# Fitting a minibinder to a Bacteroidota thioesterase

A lone phenylalanine sits among the strands that form this site on a Bacteroidota thioesterase. It shares the surface with aliphatic side chains, a tyrosine, several lysines, an arginine and a short loop running serine, lysine, valine. The binder, a 65-residue miniprotein, presents a small sheet and a helix to it.

Target sequence: MAGLLPAFPSSFPFTAMIPVRITDVNYGNHVGNDAVLSLLHEARMQFLSHYGFTELNCGGAGLIMRDVVIEFKKEIHYGQSLWIDVVAADLSKVSFDLYYRIRIGDTPTPAVLAKTGMVCFDYTAKKIMAVPEIVKSAFQSHS

Starting binder: GIHYAPYREPSEDGSKFYFVAFRLDENDEIDDYSIQEIDEDTYEELIEGASEEYIKYAKEILSLR

Predicted complex (target, then binder):
């Protein structure tokens, strides 16, 4: 239990299925660190879209990424299909976290665990803003 | 793209807290910026993951006031 993400969620309302592309693989014939960030980004966009949101319009707020923590457990290779589970948690006044679990196929053991801290931002006013109530309601509802 | 950092400015009666957003040009010089005063609770939400490099830019920007 001594990982970088000790309070990792066990229940996920959404899964994105994303194939590993040849452009995701570096010289070591595995998915590199930069590619993982891109895969998380794609999964995040699909997750937001599931709730009718985008990064530029998440219930009326833009989203900026405050931080990212990634725990690598297994190498990912070209030709594999990724099942990326996503859940929103840790809602605060101006922020929330997204948790990601990357599985290789429908296996129980993750290849990657990750968290991105997201902050609500008004791009027109160039100011942080409160997490919109519609967003809180969407992320806190049971599926 | 746009960069940002929270900043705590000491004062006689405690601290003031800011959210500083900015852009850098091709020479890593400040191109544009905005300053938003925020409360302590918001600062505490933002500081844990904040970039020390961007905090230095925020300090520089606040000195331009």
């Amino acid at each position: 239990m001594a990982g970088l993400l000790p309070a990792f969620p066990s229940s996920f309302p959404f899964t994105a299925m994303i194939p590993v592309r040849i452009t995701d693989v570096n010289y070591g014939n595995h998915v590199g660190n930069d590619a993982v960030l891109s895969l998380l980004h794609e999964a995040r966009m699909q997750f937001l879209s599931h709730y009718g949101f985008t990064e530029l319009n998440c219930g009326g707020a833009g989203l900026i990424m405050r931080d990212v923590v990634i725990e690598f457990k297994k190498e990912i290779h070209y030709g594999q299909s990724l099942w990326i589970d996503v859940v929103a948690a840790d809602l605060s006044k101006v922020s929330f976290d997204l948790y990601y679990r990357i599985r290789i196929g429908d296996t129980p053991t993750p290849a990657v665990l990750a968290k991105t801290g997201m902050v609500c931002f008004d791009y027109t006013a160039k100011k942080i803003m409160a997490v919109p109530e519609i967003v809180k309601s969407a992320f806190q509802s049971h599926s | 793209g746009i960069h940002y950092a929270p900043y705590r400015e000491p004062s006689e009666d405690g601290s003031k807290f800011y959210f500083v957003a900015f852009r850098l040009d091709e020479n890593d010089e400040i191109d544009d910026y905005s300053i938003q005063e925020i409360d302590e609770d918001t600062y505490e939400e933002l500081i844990e993951g904040a970039s020390e490099e961007y905090i230095k830019y925020a300090k520089e920007i606040l000195s331009l006031r």

Nothing here was made or tested in a laboratory: structures and binding effects alike are predictions. Each variant is built from the running best and compared with it. Every binder residue we discuss is numbered 63 or lower, and every target residue 64 or higher.

## The binder's sheet and first helix

We begin with F19→L and E45→L. Binder F19, on the second strand, rests against target F121 and I128. Binder E45, on the first helix, lies against target K93 and hydrogen-bonds to S95 and the backbone of K93 and V94, while its own backbone bonds to R66. According to the structural model, the pair decreases binding, so the starting design stays. The variant cannot be placed reliably. Leucine offers neither an aromatic face nor hydrogen-bond acceptors, and either loss could matter.

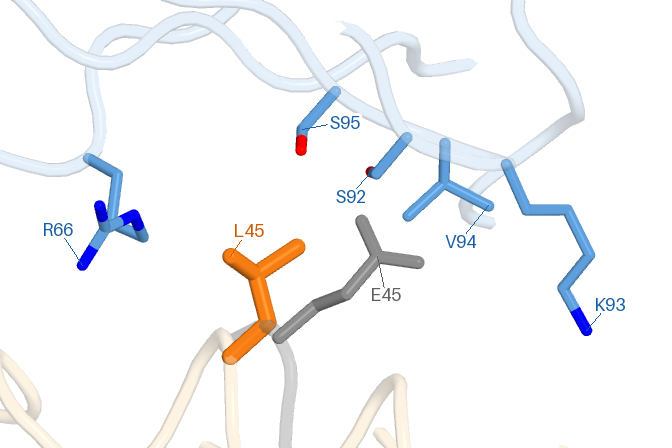
E45→L near target R66 and S92 to S95, with the old side chain gray, the new one orange and target residues blue, as in all the close-ups. Throughout, dashed lines are the polar contacts of just the one model drawn; the description keeps to bonds found in a majority of the models.

If F19→I, I38→L and T42→L are engineered into this binder, they alter the contact with target F121 and I128, a loop contact with I128 and a helix contact with V94. The target is predicted to find the result a looser partner. No dependable pose emerges. All the replacements are hydrophobic, which suggests that shape matters as well as greasiness.

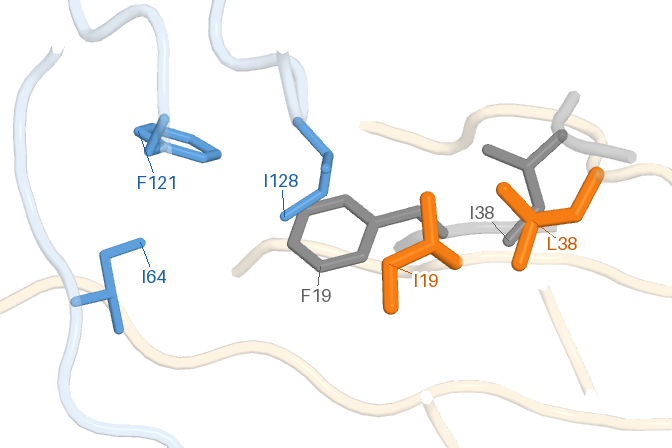
F19→I and I38→L near target I64, F121 and I128.

Binder D39 forms a salt bridge from a loop to target K93. Grafting D39→E onto the running best leaves its predicted grip about the same, and the substitution is not kept. E39 preserves the bridge, and binder D41 also pairs with K93. A flexible lysine can probably accommodate either length of acid.

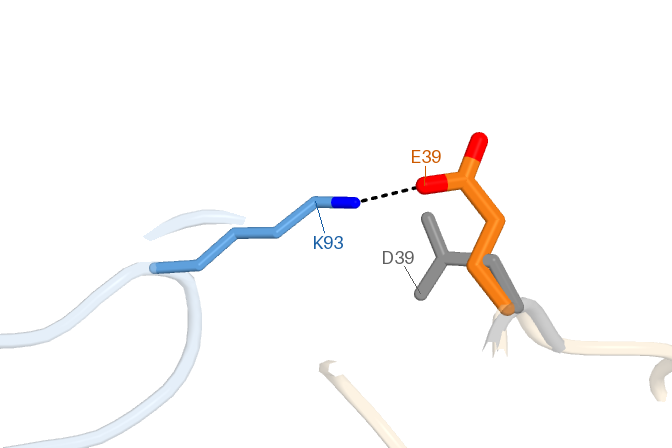
D39→E beside target K93.

Next come Q36→E and E45→S. Binder Q36, on the third strand, lies along target K127 and hydrogen-bonds to the backbone of I128, while E45 meets the K93 loop. The structural model has the pair decreasing binding, with no clear placement. Glutamate lacks glutamine's hydrogen-bond donor and serine lacks glutamate's reach, but the two effects cannot be separated.

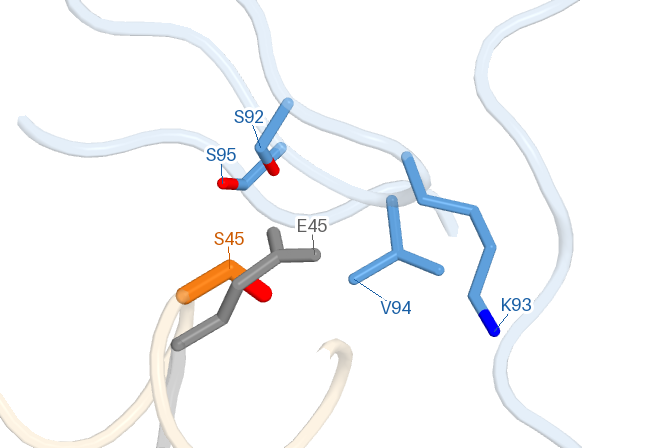
E45→S beside target S92, K93, V94 and S95.

Another variant combines I2→M, Q36→R and E45→D, changing the same two polar positions and the binder isoleucine that touches target F121. The target is expected to find it a much looser partner. Its pose is uncertain. Aspartate retains the charge at 45 but may be too short, and arginine puts a positive charge near target lysines.

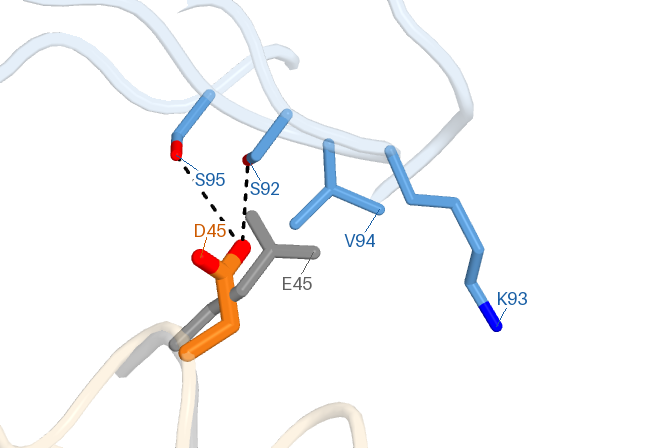
E45→D beside target S92 to S95.

## The N-terminal end and the helix

Now consider I2→P with P6→V. Binder I2 leans on target F121, whereas P6 has no lasting contact. Grafting both onto the running best improves its predicted grip, and this variant becomes the running best. P2 sits against target I64 and Y123, and V6 makes no steady contact. Elsewhere, binder A21 meets F121, L46 reaches V94 and E45 gains a bond to the S95 backbone, while Y4 loses its bond to the M65 backbone. Proline's ring may suit the tyrosine, though the change at 6 could also help the strand settle.

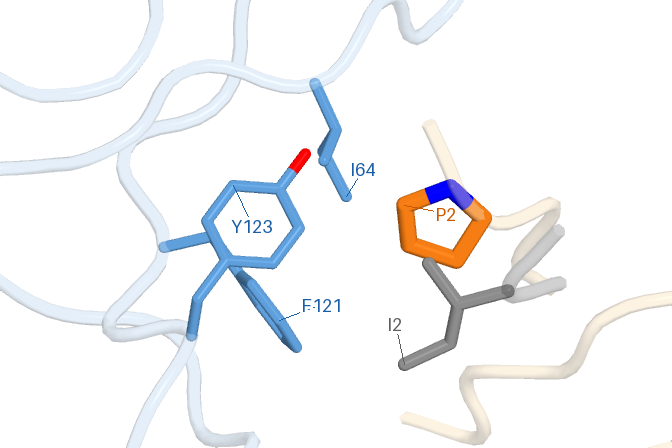
I2→P near target I64, F121 and Y123.

L46→D replaces the binder's helix leucine, which nestles against target V94 and V119. According to the structural model, it greatly decreases binding. D46 hydrogen-bonds to S92, S95 and, through its backbone, R66. It still touches V94 but gives up V119, which binder I47 now meets, and E45 loses contacts with S92 and K93. The new hydrogen bonds probably cannot repay the cost of putting a charge against valines and disturbing E45.

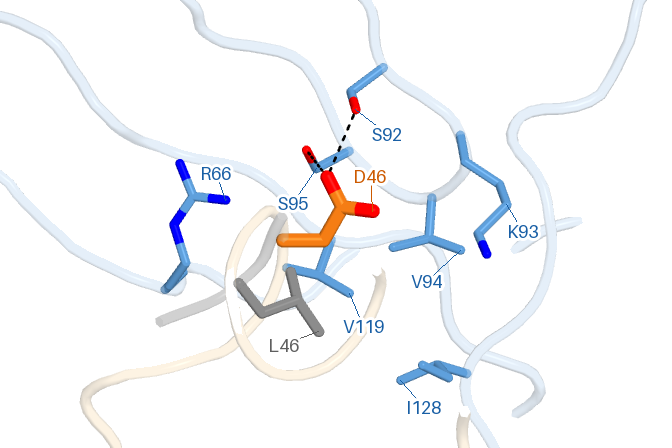
L46→D among target R66, S92 to S95, V119 and I128.

## Around the target's phenylalanine and serine loop

F19→W, A21→W and E45→Q come together. Binder F19 and A21 both touch target F121, with F19 also on I128, and E45 bonds along S92 to S95. The target is predicted to find this an essentially unchanged partner, so the running best stands. W19 extends its contacts to I64 and W21 to K126, but Q45 retains only a bond to S92. Binder P2 leaves Y123, and L46 leaves V94. Broader aromatic packing may be offsetting lost hydrogen bonds.

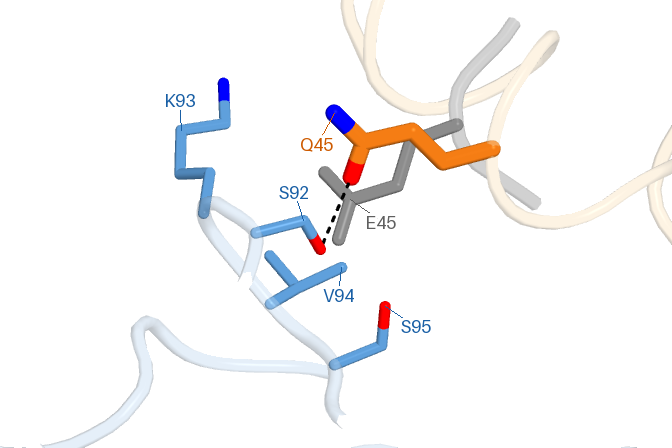
E45→Q beside target S92, K93, V94 and S95.

Take Y4→F, D32→E and I38→L. Binder Y4 lies on target I64 and R66, D32 pairs with K126, and I38 only grazes I128. Grafting the three onto the running best sharply loosens its predicted grip. The model finds no convincing arrangement, so contacts cannot explain why such conservative substitutions cost so much.

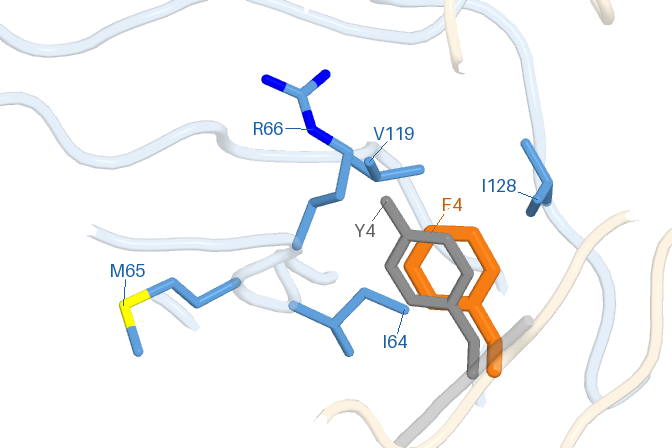
Y4→F near target I64, M65, R66, V119 and I128.

F22→W and A50→M change a strand residue and a loop residue of the binder, neither in steady contact with the target. According to the structural model, they leave binding largely unaffected, and they are set aside. Neither new side chain engages the target, while binder S34 loses its packing on K126 and L46 its contact with V119. Extra bulk seems to buy little when it meets nothing.

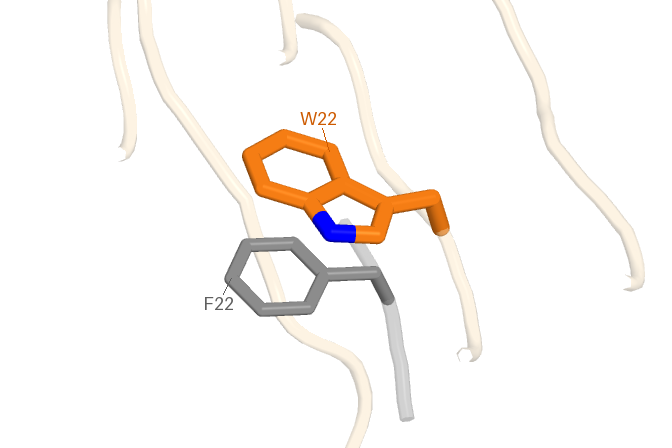
F22→W, with no target residue close enough to be drawn.

Q36→W and E45→L replace the binder's links to the backbone of target I128 and to the serine loop. The target is expected to find this a far looser partner. No reliable pose results. Exposed backbone groups generally need hydrogen-bond partners, which may make large hydrophobic side chains a poor fit here.

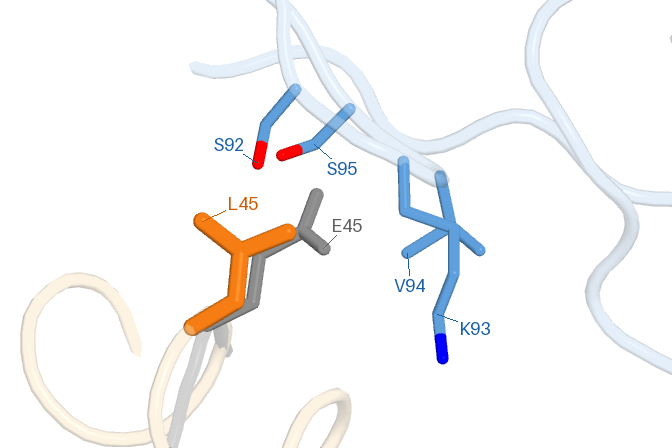
E45→L near target S92 to S95, with the variant overlaid on the earlier design's pose.

Y4→F, F19→M and E45→K alter the binder's contacts with target I64 and R66, with F121 and I128, and with the serine loop. Grafting them onto the running best greatly loosens its modelled grip. F4 adds V119, but M19 trades F121 for K127. K45 merely touches S92 and bonds through its backbone to R66, as binder E48 now does. Binder S34, T42 and L46 lose packing too. Lysine cannot accept hydrogen bonds as glutamate does and brings a like charge toward K93, which plausibly contributes.

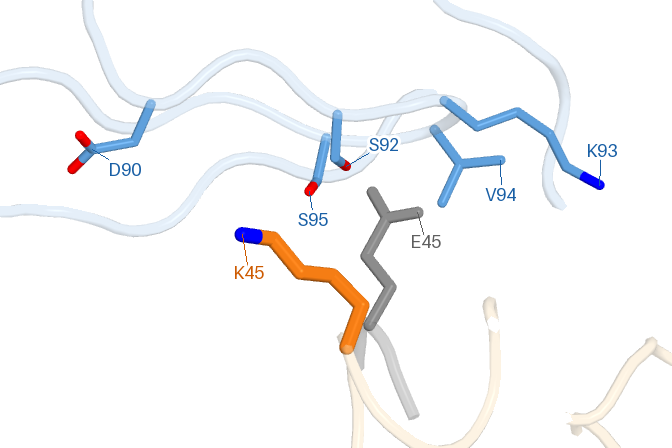
E45→K near target D90 and S92 to S95.

The next variant carries F19→M, E45→D and L46→Q, at the binder positions facing target F121 and I128, the serine loop, and V94 and V119. According to the structural model, binding falls steeply, and the binder's position is left unresolved. Losing a ring, shortening the acid and making the leucine polar could each be responsible.

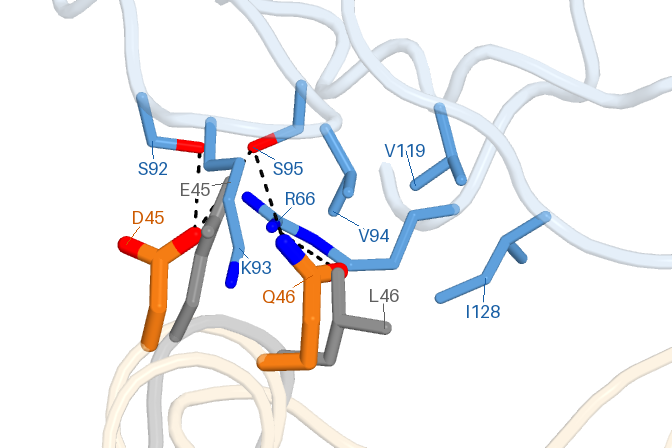
E45→D and L46→Q near target R66, S92 to S95, V119 and I128.

With Y4→I, D32→E and L46→M, the binder residues replaced touch target I64 and R66, K126, and the two valines, respectively. The target is predicted to find this much the same partner, and the running best is retained. I4 keeps the tyrosine's contacts and adds V119, M46 keeps both valines and adds R66, and E32 loses the salt bridge. Nonpolar replacements appear acceptable at 4 and 46, although the earlier variants with F4 show no such ease. The bridge may be dispensable.

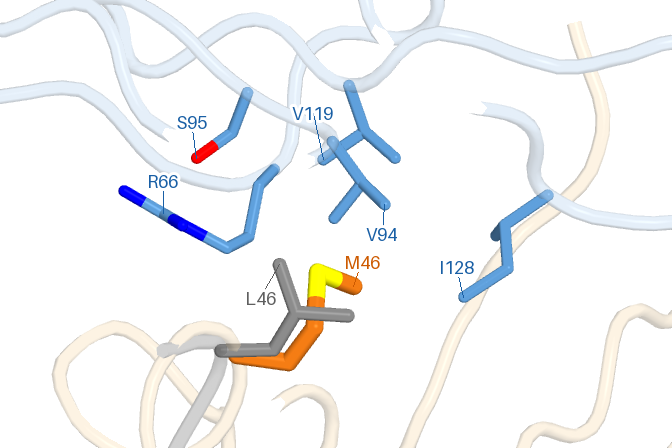
L46→M near target R66, V94, S95, V119 and I128.

## Beside the target's arginine

Consider Y4→P, Y54→A and S63→E. Binder Y4 covers target I64 and R66, while Y54 and S63, on the second helix, make no sustained contact. Grafting all three onto the running best improves its predicted grip, and they are carried forward. P4 fits along I64, M65 and R66, while A54 and E63 remain without steady partners. Binder S34 loses its bond to the K126 backbone, and T42 its packing on V94. A compact, rigid proline may fit this strand well, but indirect help from the helix substitutions cannot be excluded.

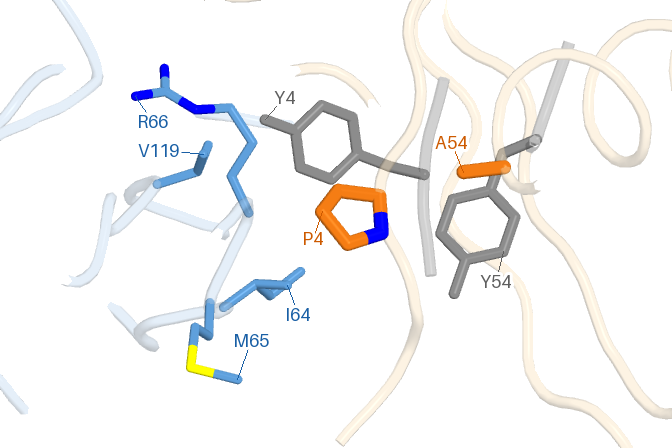
Y4→P and Y54→A, with target I64, M65, R66 and V119.

A50→M now appears alone, at a binder loop position that still has no steady target contact. According to the structural model, it increases binding, and the variant becomes the running best. M50 lies against target R66, probably using arginine's long hydrocarbon stem as a packing surface. Earlier, alongside F22→W, the same methionine made no such contact. The intervening changes may have made room for it, or W22 may have masked its benefit.

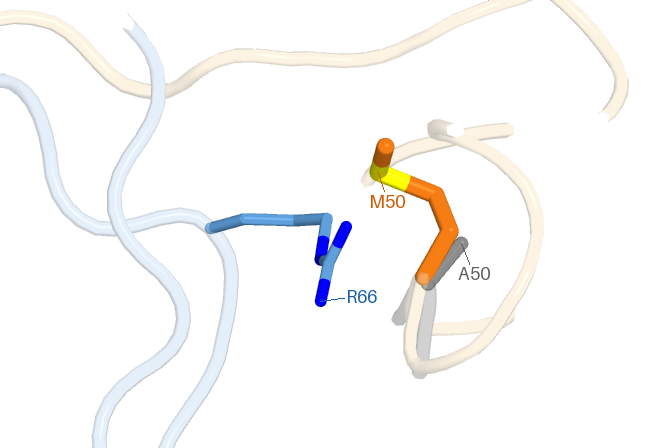
A50→M beside target R66.

G1→E and L46→Q replace a binder glycine that just brushes target Y123 and the leucine on V94 and V119. The target is expected to find this a much looser partner, so neither is kept. E1 touches I64 and bonds to the M65 backbone, and binder S34 regains its bond to the K126 backbone. Q46 hydrogen-bonds to R66 and S95 but abandons both valines, while E45 loses contacts with S92 and K93. The resemblance to L46→D suggests polarity at 46 is the problem, though E1 may contribute.

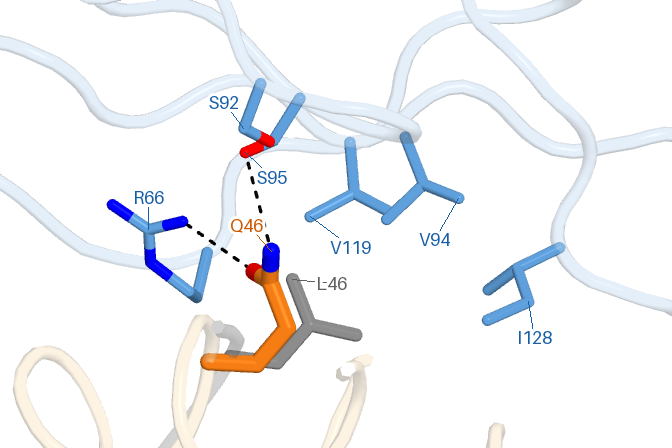
L46→Q near target R66, S92, V94, S95, V119 and I128.

## The whole interface

The best design overall carries I2→P, Y4→P, P6→V, A50→M, Y54→A and S63→E. It is predicted to bind far better than the starting design, and its interface is modelled with confidence.

Final binder: GPHPAVYREPSEDGSKFYFVAFRLDENDEIDDYSIQEIDEDTYEELIEGMSEEAIKYAKEILELR

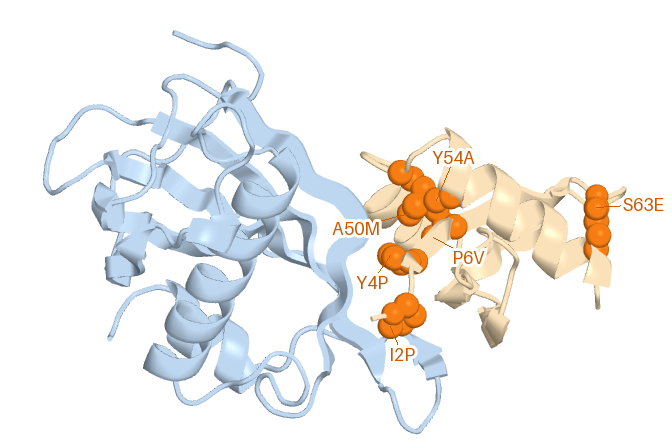
The final complex, with the target pale blue, the binder pale orange and side chains that differ from the start shown as orange spheres.

For this target, the predictions favor a nonpolar side chain at binder 46, leucine or perhaps methionine, against target V94 and V119. Beside it they favor glutamate at 45, with the length and acceptors to bond along target S92 to S95. On the binder's sheet they favor an aromatic at 19 over F121 and I128, and glutamine at 36 facing the I128 backbone. The evidence for 19, 36 and 45 comes only from combined substitutions.

At the edges, the favored design has prolines at binder 2 and 4 against target I64 to R66 and Y123, methionine at 50 along R66, and an acid at 39 for K93, where either length serves. The predictions discourage polar or charged residues at 46, short, hydrophobic or positive residues at 45, and giving up the ring at 19. Above all, they disfavor buying new hydrogen bonds at the expense of the packing on the target's valines.